The target is a DUF4369 domain-containing protein from Winogradskyella, possibly a single domain of it.

Target sequence: MKNFTVLILVFVSLSSYSQGITFQKNTNTAAQKFNLVQKLNKSGDSLILATGHKKIKQVDILNYEYLETFEINNSNAKIGLSHLSIGNYVVQARIGRHWIVMYLEKRDLKAEGLKTTDGNINSNVKEIVTKNSIASVSSTIDTSNLLQLNENKMYWVVYESNTQFASHRNMGLKYADEIYDLINQIELEMKSEVAKANTLRVYEVFDKSEFMRKQLKNKNYHKRKSSKLFNVNPIYNSEDKRKSITSL

Starting minibinder: MLKIEGDEQFKPLKFDKEQEDKPILKSKNPYIVDVENEEDKKEFKEFVLKLLKFIDEETAKRKK

In silico complex, binder last:
């Protein structure tokens, strides 16, 4: 499963660029009783959490636009970070009924200084990667999946994967180009043995700030049957396509 | 009752040209939160929202 997660993060990273990550671990002396290792891996694109033998039951990564949840029962976790958008995040790990709070900042090093180096490579490399991502979105648009998203709006996107021993939920506000890439990805995954149970739902949001406030307080707010903050009927739901496949 | 191990008030970041390698939040007692019941869960979520707001505000000062 970690190899699968790493492979997916590599593909998403190609569309999201390599970025600078600053991680602030929890140095509270009370955390020493958990023996919690908290560090980035050597390449700086994954978070390593380890306790020795106490189980880490849940890890969340969140901010005002994003909520990613890993429900695991293991003393070790390796969490990919390459897919994260630029921003500040709280990272929180649950061990028993205690939550260990950590912080993470993901920065665009190209915007903060690397582009000032002597060379045209920055612009050309960034534009090429961006154009490749746009080309993938264009291919998705040309298929029978004629979802017309407003390029100037963000939508609430819910991606879920489940295994026998772990679940992963990734939710966030995303623009149309990212969503088209995710739709292409989930439709390929439905044909695979490894990822065929993964799901993707996309919701139209009317009030982003209030929706996020509700969603962060209730991780299942998007499952409500009525709301003034978002369209409760997803404009894309991979489960609808799964039912069509199963009927064959 | 929600019990939080850590600074009771968020400390502002000190901004200088070396901020790129410094911690996002200058708390020396980062938080460990004991969540016992449903009321604690609600309070913890409110605490995290306040923490996110504080971090975003401090980061914005750094960019100025």
């Amino acid at each position: 499963m970690k190899n699968f997660t790493v492979l997916i993060l590599v593909f998403v990273s190609l569309s999201s660029y390599s970025q600078g990550i600053t991680f602030q671990k929890n140095t509270n002396t009370a955390a020493q009783k958990f023996n919690l290792v908290q560090k980035l891996n050597k390449s700086g694109d994954s978070l390593i959490l380890a306790t020795g033998h106490k189980k880490i039951k849940q890890v969340d990564i969140l901010n005002y636009e994003y909520l990613e949840t890993f429900e695991i029962n293991n003393s070790n976790a390796k969490i990919g970070l390459s897919h994260l958008s630029i921003g500040n995040y709280v990272v929180q790990a649950r061990i028993g009924r205690h939550w260990i709070v950590m912080y993470l900042e993901k920065r665009d090093l190209k915007a903060e200084g690397l582009k000032t180096t002597d060379g045209n490579i920055n612009s050309n490399v960034k534009e090429i990667v961006t154009k490749n991502s746009i080309a993938s979105v264009s291919s998705t648009i040309d298929t029978s999946n004629l979802l017309q998203l407003n390029e100037n709006k963000m939508y609430w996107v819910v991606y879920e994967s489940n295994t026998q021993f772990a679940s992963h939920r990734n939710m966030g506000l995303k623009y149309a180009d990212e969503i088209y890439d995710l739709i292409n990805q989930i439709e390929l995954e439905m044909k695979s043995e490894v990822a065929k149970a993964n799901t993707l739902r996309v919701y139209e949001v009317f009030d982003k700030s209030e929706f996020m406030r509700k969603q962060l307080k209730n991780k299942n707010y998007h499952k409500r049957k009525s709301s003034k903050l978002f369209n409760v009927n997803p404009i894309y739901n991979s489960e609808d396509k799964r039912k069509s496949i199963t009927s064959l | 009752m929600l019990k939080i191990e850590g600074d009771e008030q968020f400390k502002p970041l000190k901004f200088d040209k070396e901020q790129e390698d410094k911690p996002i939040l200058k708390s020396k007692n980062p938080y460990i939160v004991d969540v016992e019941n449903e009321e604690d869960k609600k309070e913890f979520k409110e605490f995290v929202l306040k923490l996110l707001k504080f971090i975003d505000e401090e980061t914005a000062k750094r960019k100025k």

None of these binders was made or assayed, so every structure and effect on binding is a computed prediction.

The first candidate carried Phe44→Tyr and Glu46→Gln in the binder's helix. Phe44 had rested against target Gln92 and Trp99, and Glu46 had formed a salt bridge with target Lys217. It was expected to be a much weaker binder than the starting design and could not be placed reliably on the target. An added hydroxyl may have suited the packed site poorly, or the lost charge may have mattered.

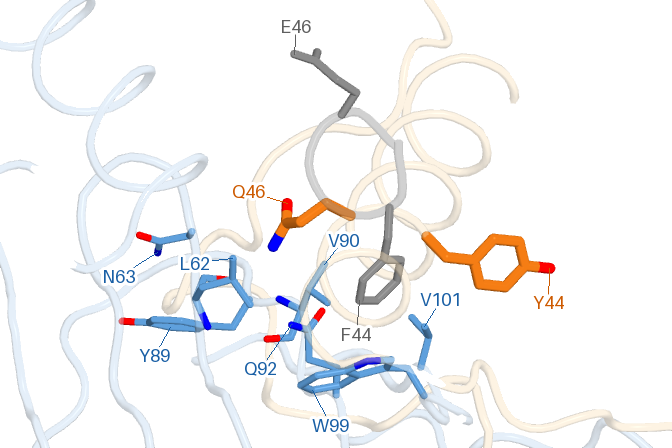
Phe44→Tyr and Glu46→Gln on the earlier pose near target Gln92, Trp99 and Val101, with old side chains gray, new ones orange and target residues blue. These views use one predicted model apiece and draw its polar contacts as dashes; the text follows the consensus of the predictions, so the two can differ.

Next, Glu20→Ser changed a loop residue with no lasting target contact, and Ile32→Tyr a third-strand residue lying against target Asn28, Ala30, Ala31 and His98. A much weaker binder was predicted, with no dependable pose. Crowding by the large ring at position 32 seemed the likelier cause.

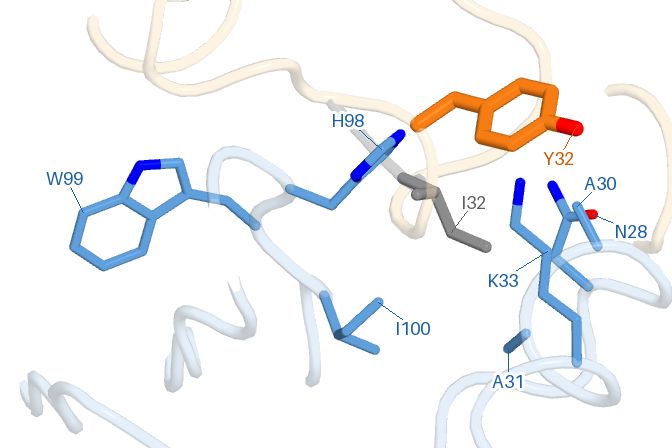
Ile32→Tyr on the earlier pose, among target Asn28, Ala30, Ala31 and His98.

Pro30→Thr was paired with Thr59→Val. The loop proline had touched target Asn28 and made a backbone hydrogen bond to it, while the helical threonine had hydrogen-bonded to target Asn88. This candidate was expected to be a stronger binder and became the working design. Thr30 kept the proline's contacts and added target Asn26, and Val59 lay against Asn88 without the hydrogen bond. A more flexible loop or a better helix-forming residue could have helped.

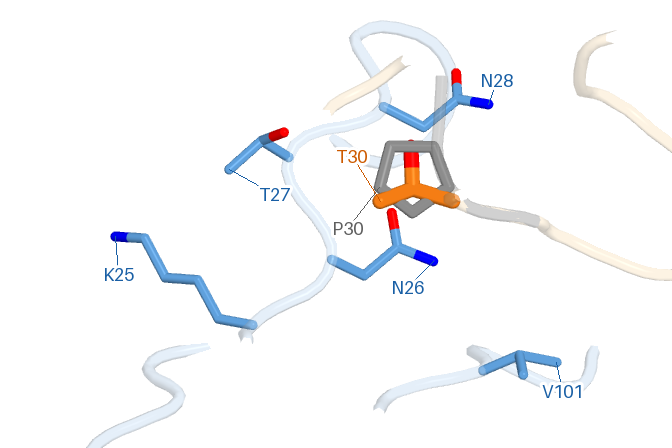
Pro30→Thr beside target Asn26 and Asn28.

Leu25→His, in the second strand, and Ile55→Lys, in the helix, replaced two residues that touched target Tyr103. Leu25 also made a backbone hydrogen bond to target Gln24, and Ile55 met target Asn88. The prediction was for a much weaker binder, without a credible pose. A charge in place of Ile55's nonpolar packing may have been costly, although the histidine could have contributed.

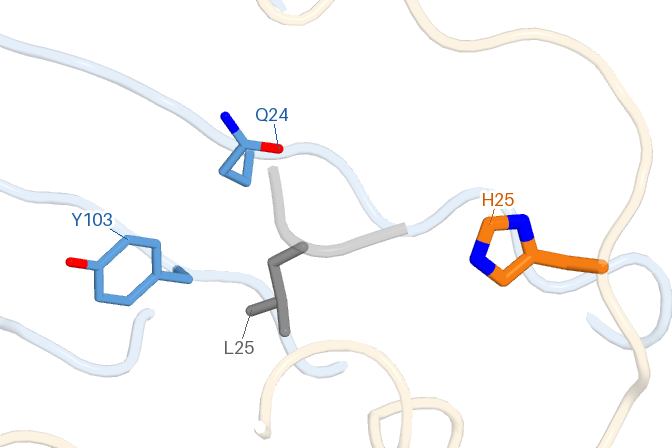
Leu25→His on the earlier pose, near target Gln24 and Tyr103.

Another candidate combined Ile32→Asn, in the strand position beside target Ala30 and His98, with Arg62→Trp, at a helix residue that paired with target Glu105 and lay near target Arg107. It was expected to be a weaker binder. Asn32 touched only target Ala30 and Ile100, and Trp62 found no stable partner. Poorer nonpolar packing, the missing salt bridge or both could account for this.

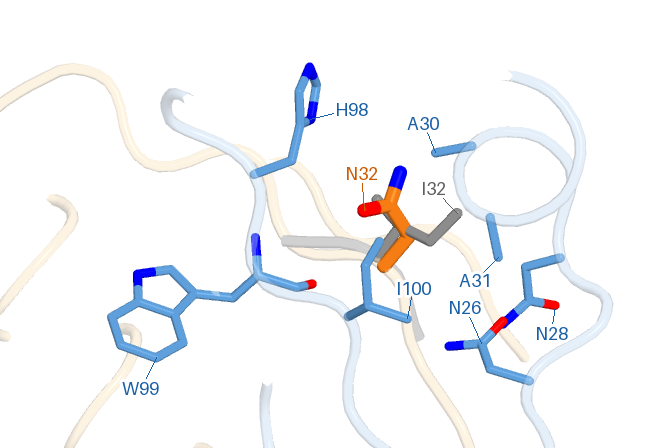
Ile32→Asn near target Ala30, His98 and Ile100.

Pro23→Tyr and Val35→Asn both fell in binder loops. Pro23 had only grazed target Thr22, whereas Val35 had leaned on target Trp99 and shared a backbone hydrogen bond with target Arg97. The candidate was predicted to be a far weaker binder, and its placement was uncertain. A polar amide probably covered the tryptophan poorly, though losing the proline may also have unsettled its loop.

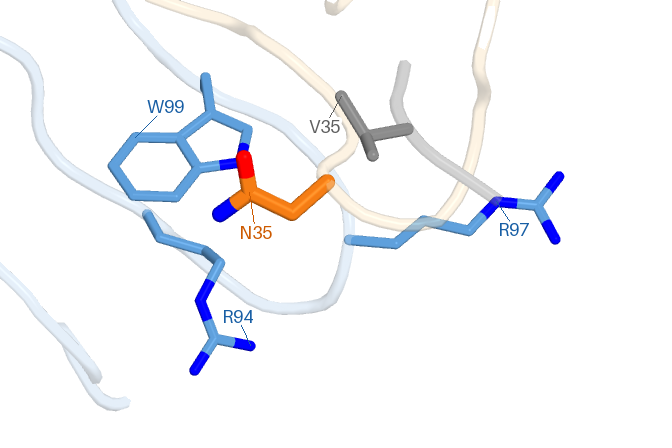
Val35→Asn on the earlier pose, near target Arg97 and Trp99.

Thr30→Tyr changed the loop residue against target Asn26 and Asn28, while Lys45→Asp changed a helix residue that touched target Lys217 and hydrogen-bonded to its backbone. Predicted binding was essentially unchanged, so the working design stayed. Tyr30 added a hydrogen bond to target Gln24, and Asp45 traded Lys217 for a salt bridge with target Lys219. Gains and losses may have cancelled.

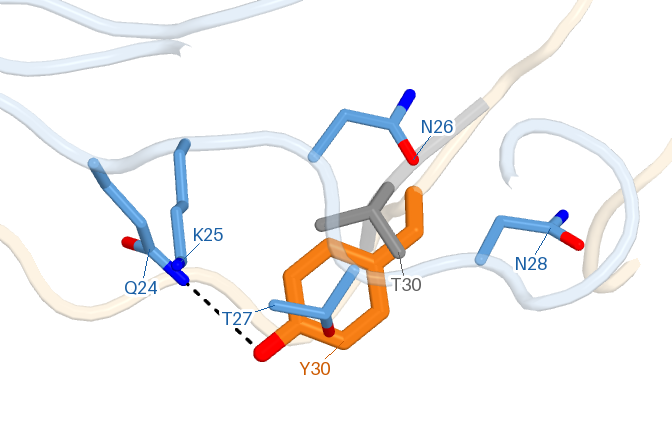
Thr30→Tyr beside target Gln24, Asn26 and Asn28.

Leu25→Arg and Lys26→Leu altered neighbours in the second strand. Leu25 had contacted target Gln24 and Tyr103, and Lys26 had had no consistent partner. The result was expected to be a stronger binder and became the working design. In a shifted pose, Arg25 made a backbone hydrogen bond and a salt bridge with target Glu105, despite lying against the like-charged target Arg107. Leu26 settled among target Lys39, Leu40, Leu47 and Met102, and binder Pro23 gained a backbone hydrogen bond with Arg107. The strand apparently now matched both an acidic site and a largely nonpolar patch, though neither mutation was tried alone.

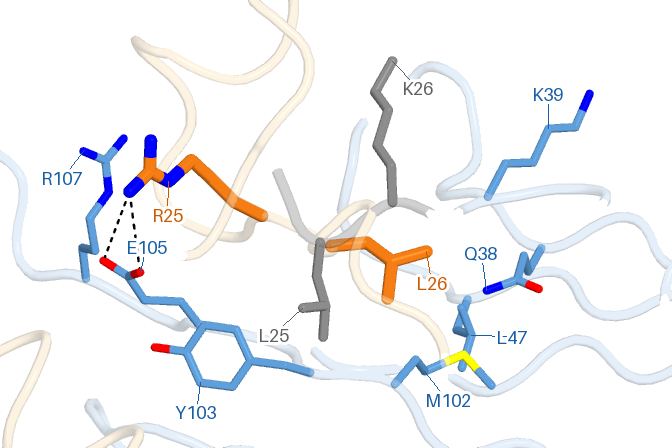
Leu25→Arg and Lys26→Leu near target Lys39, Leu47, Met102, Glu105 and Arg107, with the old binder laid onto the new pose.

Met1→Ser changed the binder's unengaged first residue, and Phe44→Leu changed the helix ring that now touched target Gln92, Trp99 and Val101. A weaker binder was expected. Leu44 retained only Trp99, and new contacts between the binder's N-terminus and target Gly20 to Thr22 did not evidently compensate. Together with the tyrosine candidate, this suggested that the site preferred a plain aromatic ring.

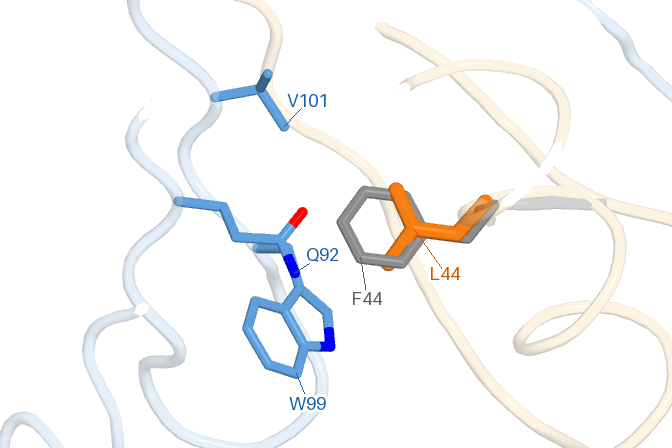
Phe44→Leu near target Gln92, Trp99 and Val101, with the old binder laid onto the new pose.

Lys22→Gly affected a loop residue with a backbone hydrogen bond to target Arg107, and Ile55→Ala shortened the helix side chain against target Asn88 and Tyr103. This candidate was predicted to be a weaker binder. Both positions kept their partners, so the contacts did not explain the decline. Alanine may have filled the space less well, or glycine loosened the loop.

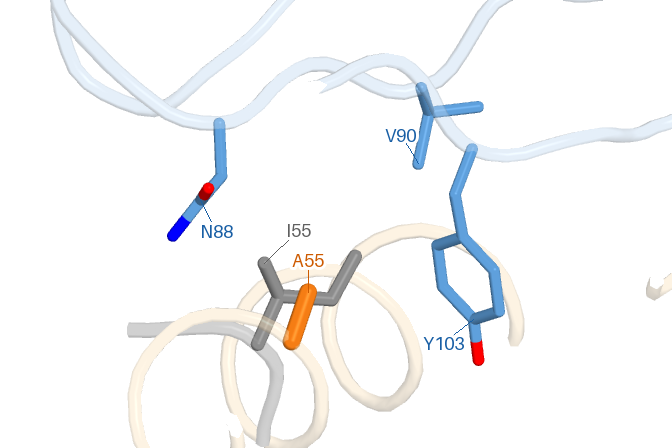
Ile55→Ala near target Asn88, Val90 and Tyr103.

Asp7→Gln, at a loop position without target contacts, accompanied Arg62→Lys, at the helix partner of target Glu105. The candidate was expected to be a comparable binder and was not kept. Neither new residue engaged the target steadily. The salt bridge from position 62 therefore seemed dispensable here, perhaps because binder Arg25 also paired with Glu105.

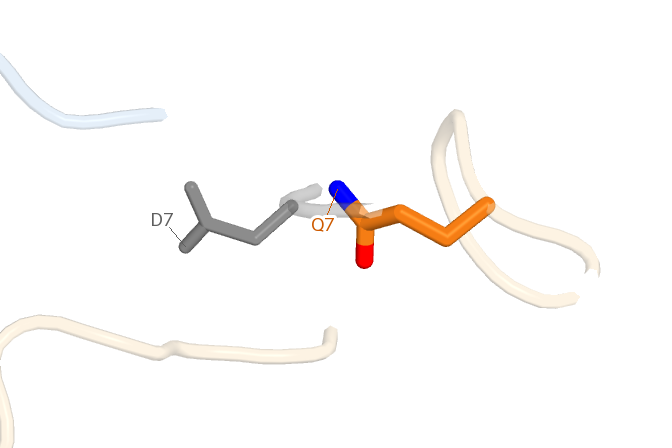
Asp7→Gln with the old binder laid onto the new pose and no target residue close enough to draw.

Asp34→Glu and Val35→Ile lay at the end of the third strand. Asp34 had touched target His98 and formed a salt bridge with target Arg97, and Val35 had contacted Arg97 and target Trp99. Neither a stronger nor a weaker binder was predicted, and the working design stood. Both replacements preserved those contacts, presumably because their chemistry was conserved, although binder Glu36 lost its own bridge to Arg97.

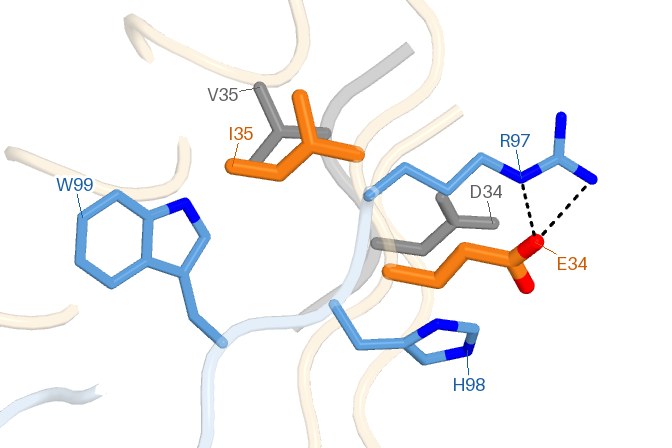
Asp34→Glu and Val35→Ile beside target Arg97, His98 and Trp99.

Tyr31→Phe changed a strand residue lying against target Val101 and paired with its backbone, and Glu46→Asp shortened the helix partner of target Lys217. Expected binding remained about the same, and neither mutation was retained. Phe31 kept the backbone bond and touched target Phe23, while Asp46 kept the salt bridge. The hydroxyl and the acid's length appeared to matter little.

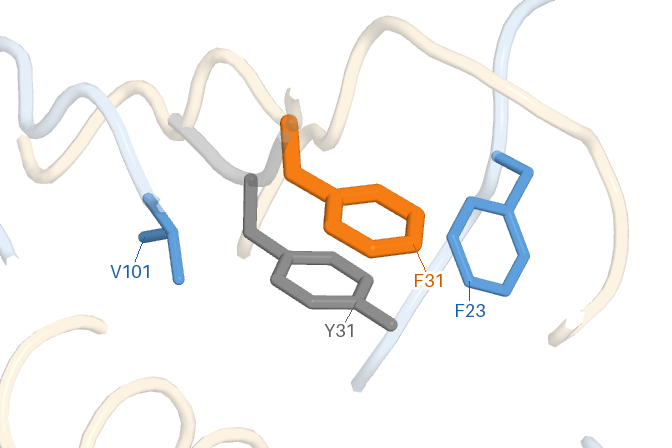
Tyr31→Phe near target Phe23 and Val101.

Asp7→Tyr and Glu8→Leu replaced two acidic loop residues, neither in steady contact with the target. This was expected to be a much weaker binder. The new side chains also found no partners, but the pose moved, separating binder Pro23, Leu26 and Thr30 from target Leu109, Met102 and Gln38, respectively. Since glutamine had been tolerated at position 7, the added hydrophobic groups or the loss of Glu8 may have disturbed the binder indirectly.

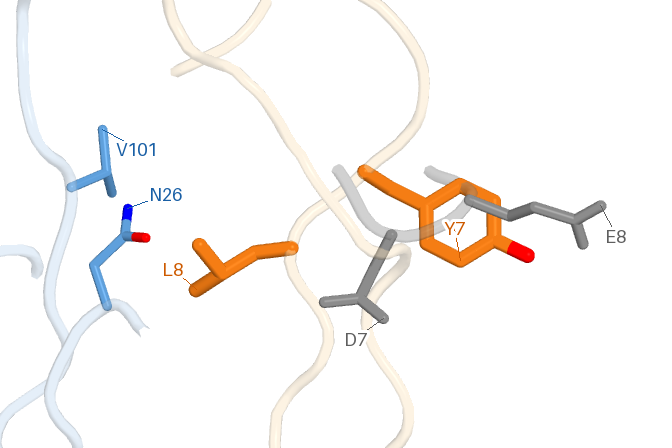
Asp7→Tyr and Glu8→Leu near target Asn26 and Val101, with the old binder laid onto the new pose.

In the helix, Asp40→Glu changed a residue without a regular target partner, and Val59→Thr restored the original residue against target Asn88. An equally strong binder, or nearly so, was predicted, leaving the working design in place. Thr59 regained its hydrogen bond to Asn88. This hinted that the earlier gain had owed more to Thr30 than to Val59, although the pose had since shifted.

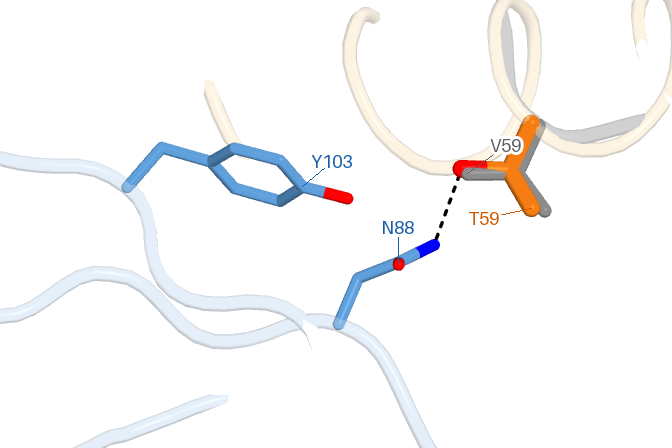
Val59→Thr near target Asn88 and Tyr103.

The best design overall carried Leu25→Arg, Lys26→Leu, Pro30→Thr and Thr59→Val. It had a confidently modelled interface and was expected to be a much stronger binder than the starting design.

Final sequence: MLKIEGDEQFKPLKFDKEQEDKPIRLSKNTYIVDVENEEDKKEFKEFVLKLLKFIDEEVAKRKK

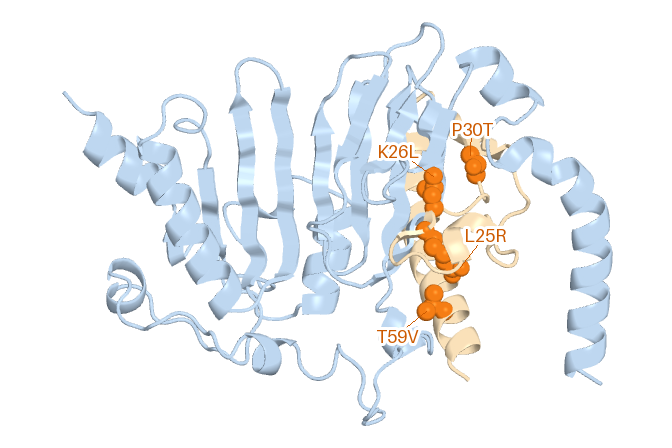
The whole final complex, with the target pale blue, the binder pale orange and side chains differing from the start as orange spheres.

The predictions favored a binder whose backbone paired with the target from Arg97 to Arg107. Along that stretch they favored binder Arg25 facing target Glu105, Leu26 in the patch around target Leu47 and Met102, isoleucine at 32, and valine or isoleucine at 35 against target Trp99. Acids at binder positions 34 and 46 met target Arg97 and Lys217, with either length tolerated. In the helix, the preference was for Phe44 against Trp99 and Ile55 against target Tyr103. Binder Leu49 and Leu52 also packed around target Tyr64, but were never varied, while positions 30, 31, 45, 59 and 62 allowed some latitude.

Because mutations came in pairs, the cautions remained inferences. The predictions disfavored polar or charged replacements at binder positions 32, 35 and 55, smaller side chains at 44 and 55, tyrosine at 32 or 44, and hydrophobic residues placed together at 7 and 8.